The starting design was a 64-residue, three-helix minibinder set against a DUF1934 domain-containing protein from Eubacteriales.

Target: METIVRKERTAEPPYSLHDAYLMELVPEGDSVRLRFQGGYLRVEDACQVDGDVRITGVDWKFCRAYVLEYQDVLCGNFGSFTGRKMSIPEFLERYPGGTVDVMDEMYGYNQAWLSGFLNYGSKCFEIQLEFSYGGDFCYLLRE

Starting binder: GKSKEERLRSKLEIQLEEAKGQSPEQQKKLRRRFDNFANFAERKGSSVAAIYREFAQKVKELYN

In silico complex, binder last:
């Protein structure tokens, strides 16, 4: 049984996705379900809770993934990378089974941005996931 | 019923038990997660910070 908590667009999020393990993005028509291993953190008391996220009213044309495949990062801020910008459906085709360690989350009025590290095979890449949506960003809590 | 702290401990015990079958690399990642949750809990003034520190140490013992 899932308890649904809608994120208010202008309020601080009641849950934190920092250090959450995003295992799968599941398209469901004009919605997407974000599956988390071990859930995420309730901000009010810092307790870990089990749950997923659902974003509804997704505008797929404006949902993007940016994957940075670093080649040559020796020290500091130096190095090179091969970067790839793609739609989220395209991302799912190119990186099947990839998982994301979420490090940062940012929210606009109609946007959610998750950044972190994509684990794909034995490799680890920097990634940004951008979701544009007209519906809601919902926490799907399991009790 | 169980207290908030007891419910959290139960969840962390399950994660600790699962970690025993994982690689040292995965175990280090879990330990860092628990340390980060402890840091967040300290910033919030939450009593659960000590619980996360305890479990981070237990995870550390799996790969040391």
């Amino acid at each position: 049984m899932e308890t649904i908590v809608r994120k208010e667009r202008t309020a601080e999020p009641p849950y934190s996705l920092h250090d959450a393990y995003l295992m799968e993005l599941v398209p469901e028509g004009d919605s997407v379900r974000l599956r988390f291993q071990g859930g995420y953190l309730r901000v009010e008391d810092a307790c870990q809770v089990d749950g997923d996220v659902r974003i509804t009213g997704v505008d797929w044309k404006f949902c993007r993934a940016y994957v940075l495949e670093y080649q040559d990062v020796l020290c500091g801020n130096f190095g090179s990378f091969t970067g790839r910008k793609m739609s989220i459906p395209e991302f799912l085709e190119r990186y099947p089974g990839g998982t994301v360690d979420v490090m940062d989350e940012m929210y606009g009025y109609n946007q959610a941005w998750l950044s972190g590290f994509l684990n794909y095979g034995s490799k680890c890449f920097e990634i940004q996931l951008e979701f544009s949506y007209g519906g809601d960003f919902c926490y799907l809590l399991r009790e | 019923g169980k207290s908030k702290e007891e419910r959290l401990r139960s969840k962390l015990e399950i994660q600790l038990e699962e970690a025993k079958g994982q690689s040292p690399e995965q175990q280090k990642k879990l330990r860092r997660r628990f340390d980060n949750f402890a840091n967040f809990a300290e910033r919030k003034g939450s009593s659960v910070a000590a619980i996360y520190r305890e479990f981070a140490q237990k995870v550390k013992e799996l790969y040391n």

The binder's second helix laid Phe37 and Phe40 on the target's Leu41, with polar side chains reaching the target's Asp19, Tyr21 and Asp101. The first and third helices flanked the target's stretch from Ala46 to Asp50. All structures and binding effects here, however plausible, were computed rather than measured.

The first trial combined Q15T and S46R, and predicted affinity fell sharply. The binder's Gln15 had hydrogen-bonded to the target's Gln48, and its Ser46 to the backbone of the target's Asp45. Threonine may have been too short or arginine too bulky, but the variant had no reliable placement to inspect.

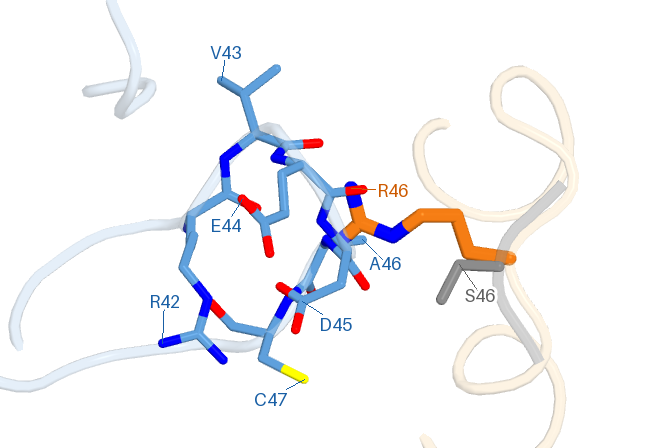
S46R near the target's Asp45 and Ala46, overlaid on the earlier pose, with the old side chain gray, the new one orange and target residues blue. These views use one predicted model apiece and draw its polar contacts as dashes; the text follows the consensus of the predictions, so the two can differ.

Next came L8I with K29E, which seemed to hurt modelled binding badly. The binder's Leu8 had rested on the target's Gln48, and its Lys29 had formed a salt bridge with the target's Asp101. No convincing complex emerged. Putting acid beside acid was a likely cause, though the isoleucine could have contributed.

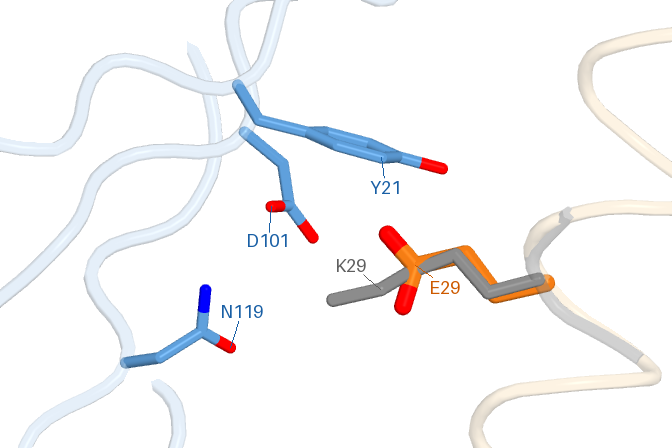
K29E overlaid on the earlier pose, beside the target's Tyr21, Asp101 and Asn119.

With F37W, in the second helix, predicted affinity rose. Tryptophan kept phenylalanine's contacts with the target's Leu41 and Gln48, reached Asp19, and hydrogen-bonded to the backbone of His18. The larger ring probably filled this site better, outweighing a lost bond from the binder's Arg33 to the target's Gly38 backbone. This became the best design so far.

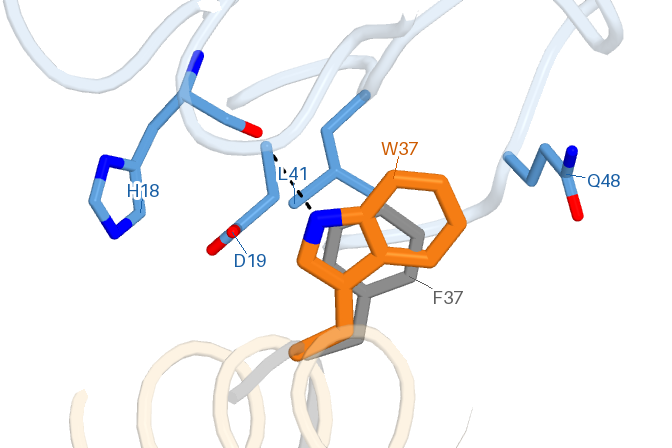
F37W among the target's His18, Asp19, Leu41 and Gln48.

F40Y was expected to leave affinity about intact. Tyrosine still lay on the target's Leu41 and Ala46 but lost Val43, and its hydroxyl found no partner on the target. Phenylalanine stayed.

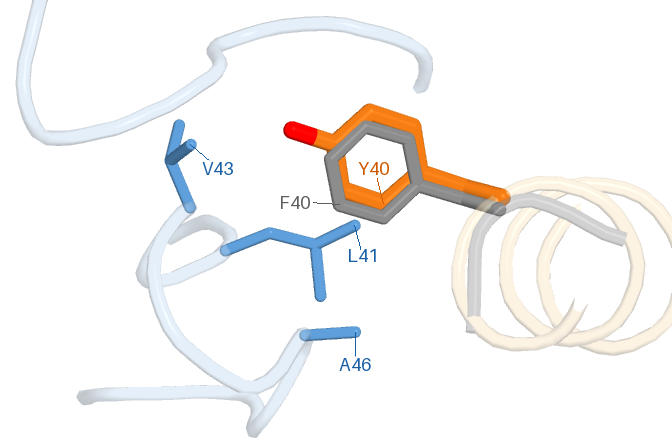
F40Y with the target's Leu41, Val43 and Ala46.

L8S and K44F together undermined the modelled interaction. The binder's Lys44 had leaned on the target's Val43, which phenylalanine only grazed, while serine swapped leucine's faint touch on the target's Gln48 for one on Cys47. The binder's Trp37 also lost its contacts with the target's His18 and Asp19. Neither change could be blamed alone.

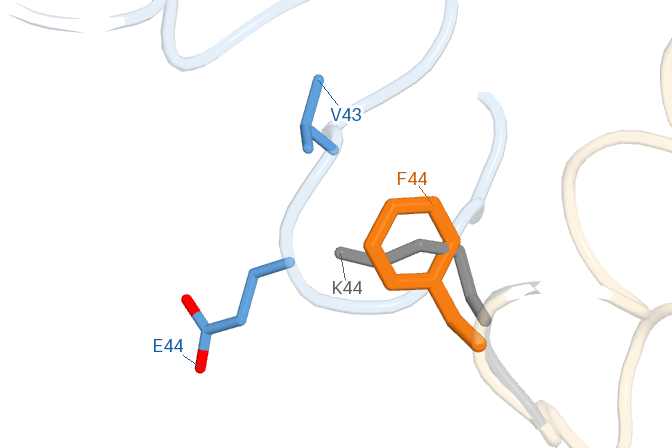
K44F beside the target's Val43 and Glu44.

After K29Y and R33Y, predicted affinity was far lower, with no dependable binding position. The binder's Lys29 had paired with the target's Asp101, and its Arg33 had bonded to the Asp19 backbone and lain against Tyr21. Two rigid, neutral rings presumably could not replace flexible, positive side chains near those acids.

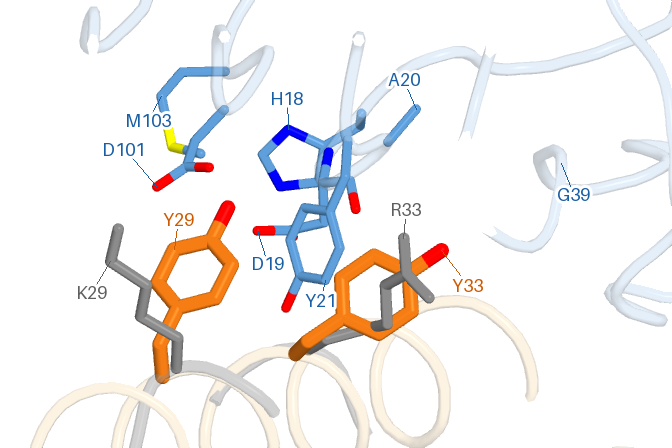
R33Y and K29Y overlaid on the earlier pose, near the target's Asp19, Tyr21 and Asp101.

The variant carrying K11R and Q22M showed increased predicted affinity. In the first helix, Lys11 had formed salt bridges with the target's Asp50 and Glu143. Arginine instead packed against Gln48 and Asp50 and bonded to both the backbone and side chain of Gln48, which suits its several hydrogen-bond donors. The binder's loop residue Met22 just brushed the target's Gln37, where glutamine had made no steady contact.

Meanwhile, the binder's Gln15 moved from the target's Gln48 to Gly38, and Trp37 let go of the target's His18 and Asp19. Arginine looked the likelier contributor, but it was not tested alone. Both changes joined F37W in the best design so far.

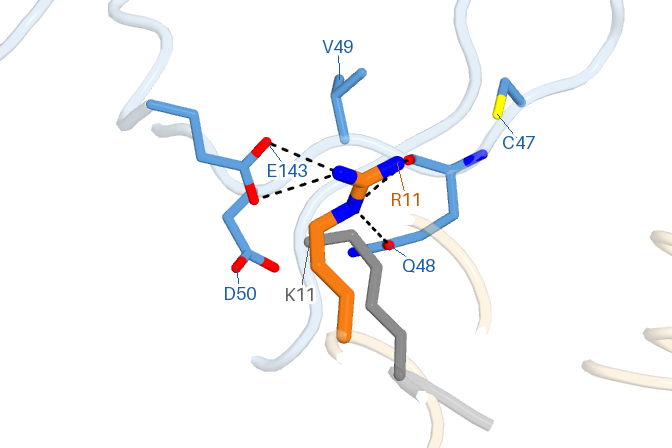
K11R with the target's Gln48, Asp50 and Glu143.

K29Y paired with A41V seemed to hurt greatly in the prediction, leaving no trustworthy pose. Tyrosine again removed the charge facing the target's Asp101, while valine added bulk where the binder's Ala41 had only skimmed the target's Ala46. Every replacement of Lys29 had fared badly, though always alongside another change.

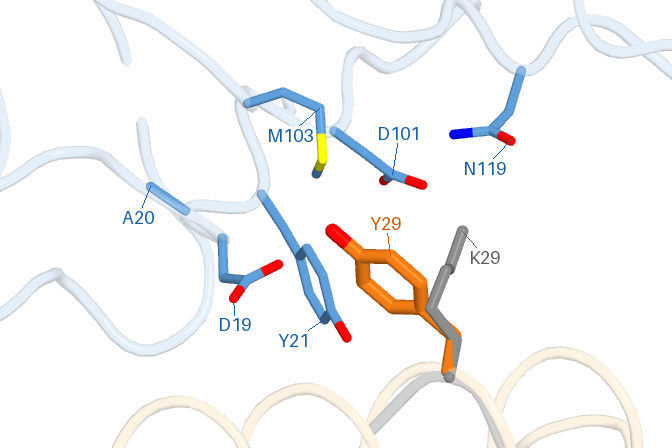
K29Y overlaid on the earlier pose, near the target's Tyr21, Asp101 and Asn119.

For R33M with V48I, computed affinity dropped steeply and the placement became uncertain. The binder's Arg33 had bonded to the backbone of the target's Asp19 and Gln37, which methionine's side chain cannot do. Isoleucine might also have crowded the spot where the binder's Val48 met the target's Ala46.

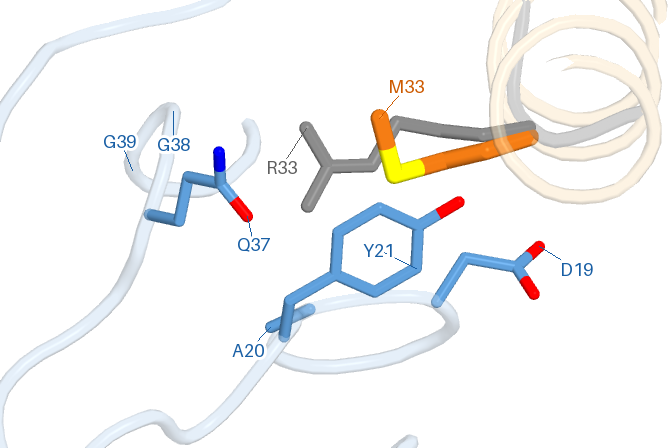
R33M overlaid on the earlier pose, near the target's Asp19, Tyr21 and Gln37.

Q15M and S46A were expected to raise affinity. Methionine kept glutamine's packing on the target's Gly38 without the backbone hydrogen bond, and alanine gave up serine's bond to the target's Asp45, retaining only light contact. Elsewhere, the binder's Lys29 gained a bond to the target's Asn119 while losing some packing, and its Arg33 gained one to the target's Gly39 backbone. Slightly better seating may have repaid the lost bonds. Both changes were carried forward, with their separate shares unknown.

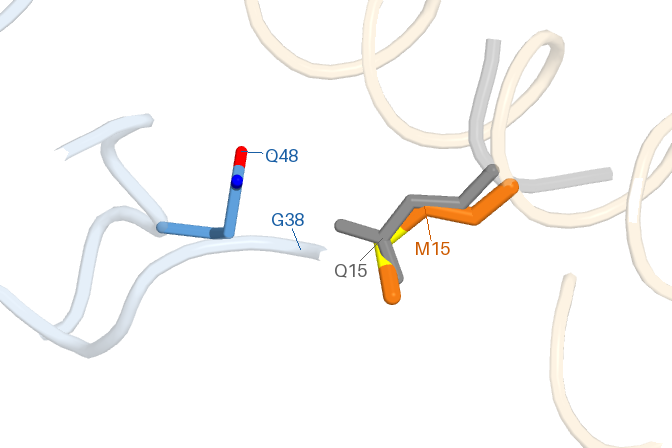
Q15M near the target's Gly38 and Gln48.

L8Q weakened the predicted interaction. Glutamine kept leucine's packing on the target's Cys47 and Gln48 and even added hydrogen bonds to Gln48, so the contacts did not explain the loss. Possibly those bonds failed to repay the cost of pulling a polar group out of water.

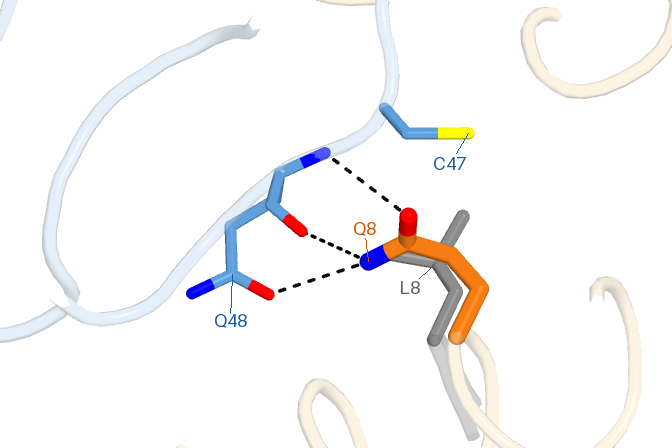
L8Q against the target's Cys47 and Gln48.

F40Y was tried again on the updated binder, and predicted affinity was about the same. As before, the ring held the target's Leu41 and Ala46 and lost Val43, so the change was not kept.

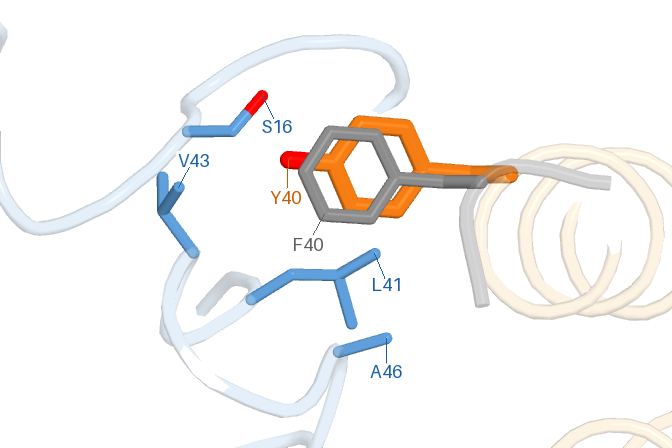
F40Y with the target's Ser16, Leu41, Val43 and Ala46.

The W37L variant's predicted affinity decreased greatly. Leucine still touched the target's Leu41 but no longer reached Gln48. The binder's Arg11 also lost its bonds to that glutamine, forming a salt bridge with the target's Asp50 instead, and Arg33 lost its bond to the target's Gln37. With tryptophan ahead of both phenylalanine and leucine, a broad ring apparently helped seat the neighboring side chains too.

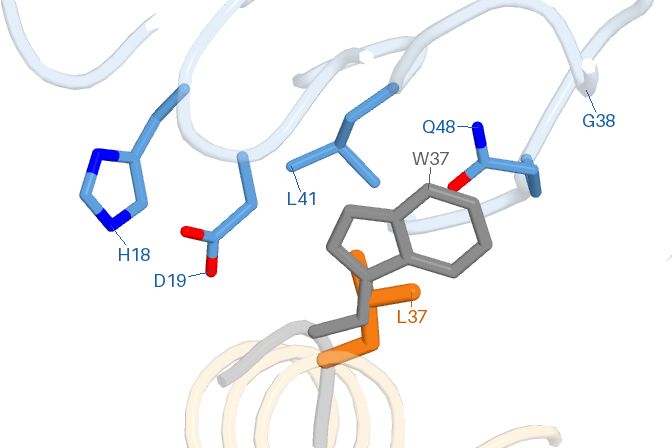
W37L near the target's Leu41 and Gln48.

G1S seemed to do essentially nothing to modelled binding. Neither residue at the binder's N-terminus made steady contact with the target, and glycine stayed.

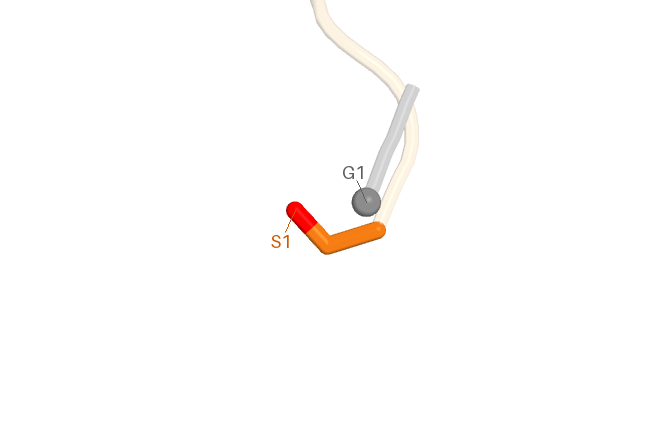
G1S, with no target residue close enough to be drawn.

With R11Y, predicted affinity fell. Tyrosine packed on the target's Gly38, Gln48 and Asp50 and bonded to Asp50, but lacked arginine's charge and its bonds to Gln48. The binder's Arg7 picked up the bond to that residue's backbone, while its Leu8 and Tyr52 lost some packing. A ring was apparently a poorer match for this polar patch.

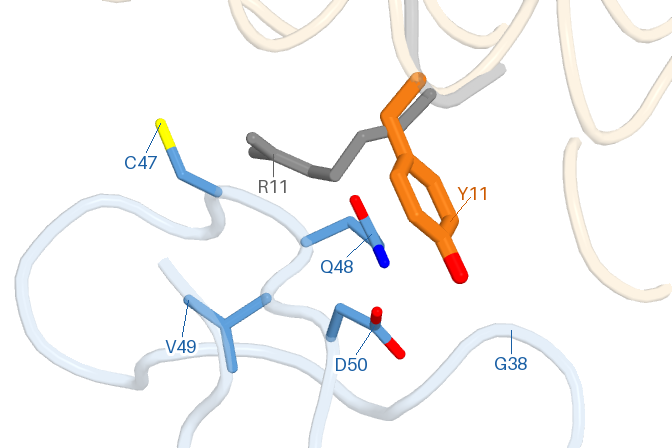
R11Y with the target's Gly38, Gln48 and Asp50.

A41E was expected to lower affinity drastically, and no credible complex was found. The binder's Ala41 had lightly touched the target's Ala46, so glutamate probably forced a larger, charged group into a tight space near the target's Asp45. Crowding would also fit the earlier variant containing A41V.

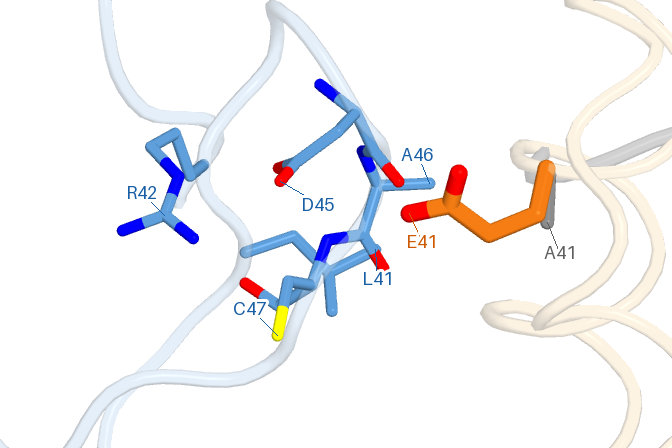
A41E overlaid on the earlier pose, near the target's Leu41, Asp45 and Ala46.

The best design overall carried K11R, Q15M, Q22M, F37W and S46A. It had a confidently modelled interface and was predicted to bind far better than the start.

Final binder: GKSKEERLRSRLEIMLEEAKGMSPEQQKKLRRRFDNWANFAERKGASVAAIYREFAQKVKELYN

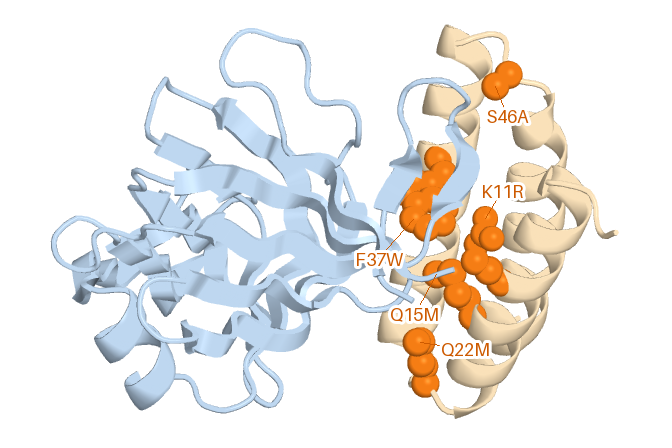
The whole final complex, with the target pale blue, the binder pale orange and side chains that differ from the start as orange spheres.

The predictions favored an aromatic center on the binder: tryptophan at 37 against the target's Leu41 and Gln48, and phenylalanine or tyrosine at 40 over the target's Leu41 and Ala46. Around the target's Gln48, they favored the binder's Leu8 for packing and Arg11 for hydrogen bonds, with Tyr52, which was never varied, bonding to the nearby backbone.

On the other flank, the favored designs kept the binder's Lys29 facing the target's Asp101 and its Arg33 bonding to exposed target backbone, though neither was changed alone. Methionine at binder positions 15 and 22 and alanine at 46 were supported only as parts of pairs.

The predictions argued against a smaller side chain at binder position 37, a polar one at 8, tyrosine at 11, anything bulky or acidic at 41, and probably the loss of positive charge at 29 or 33. Extra hydrogen bonds to this target did not by themselves assure better predicted binding.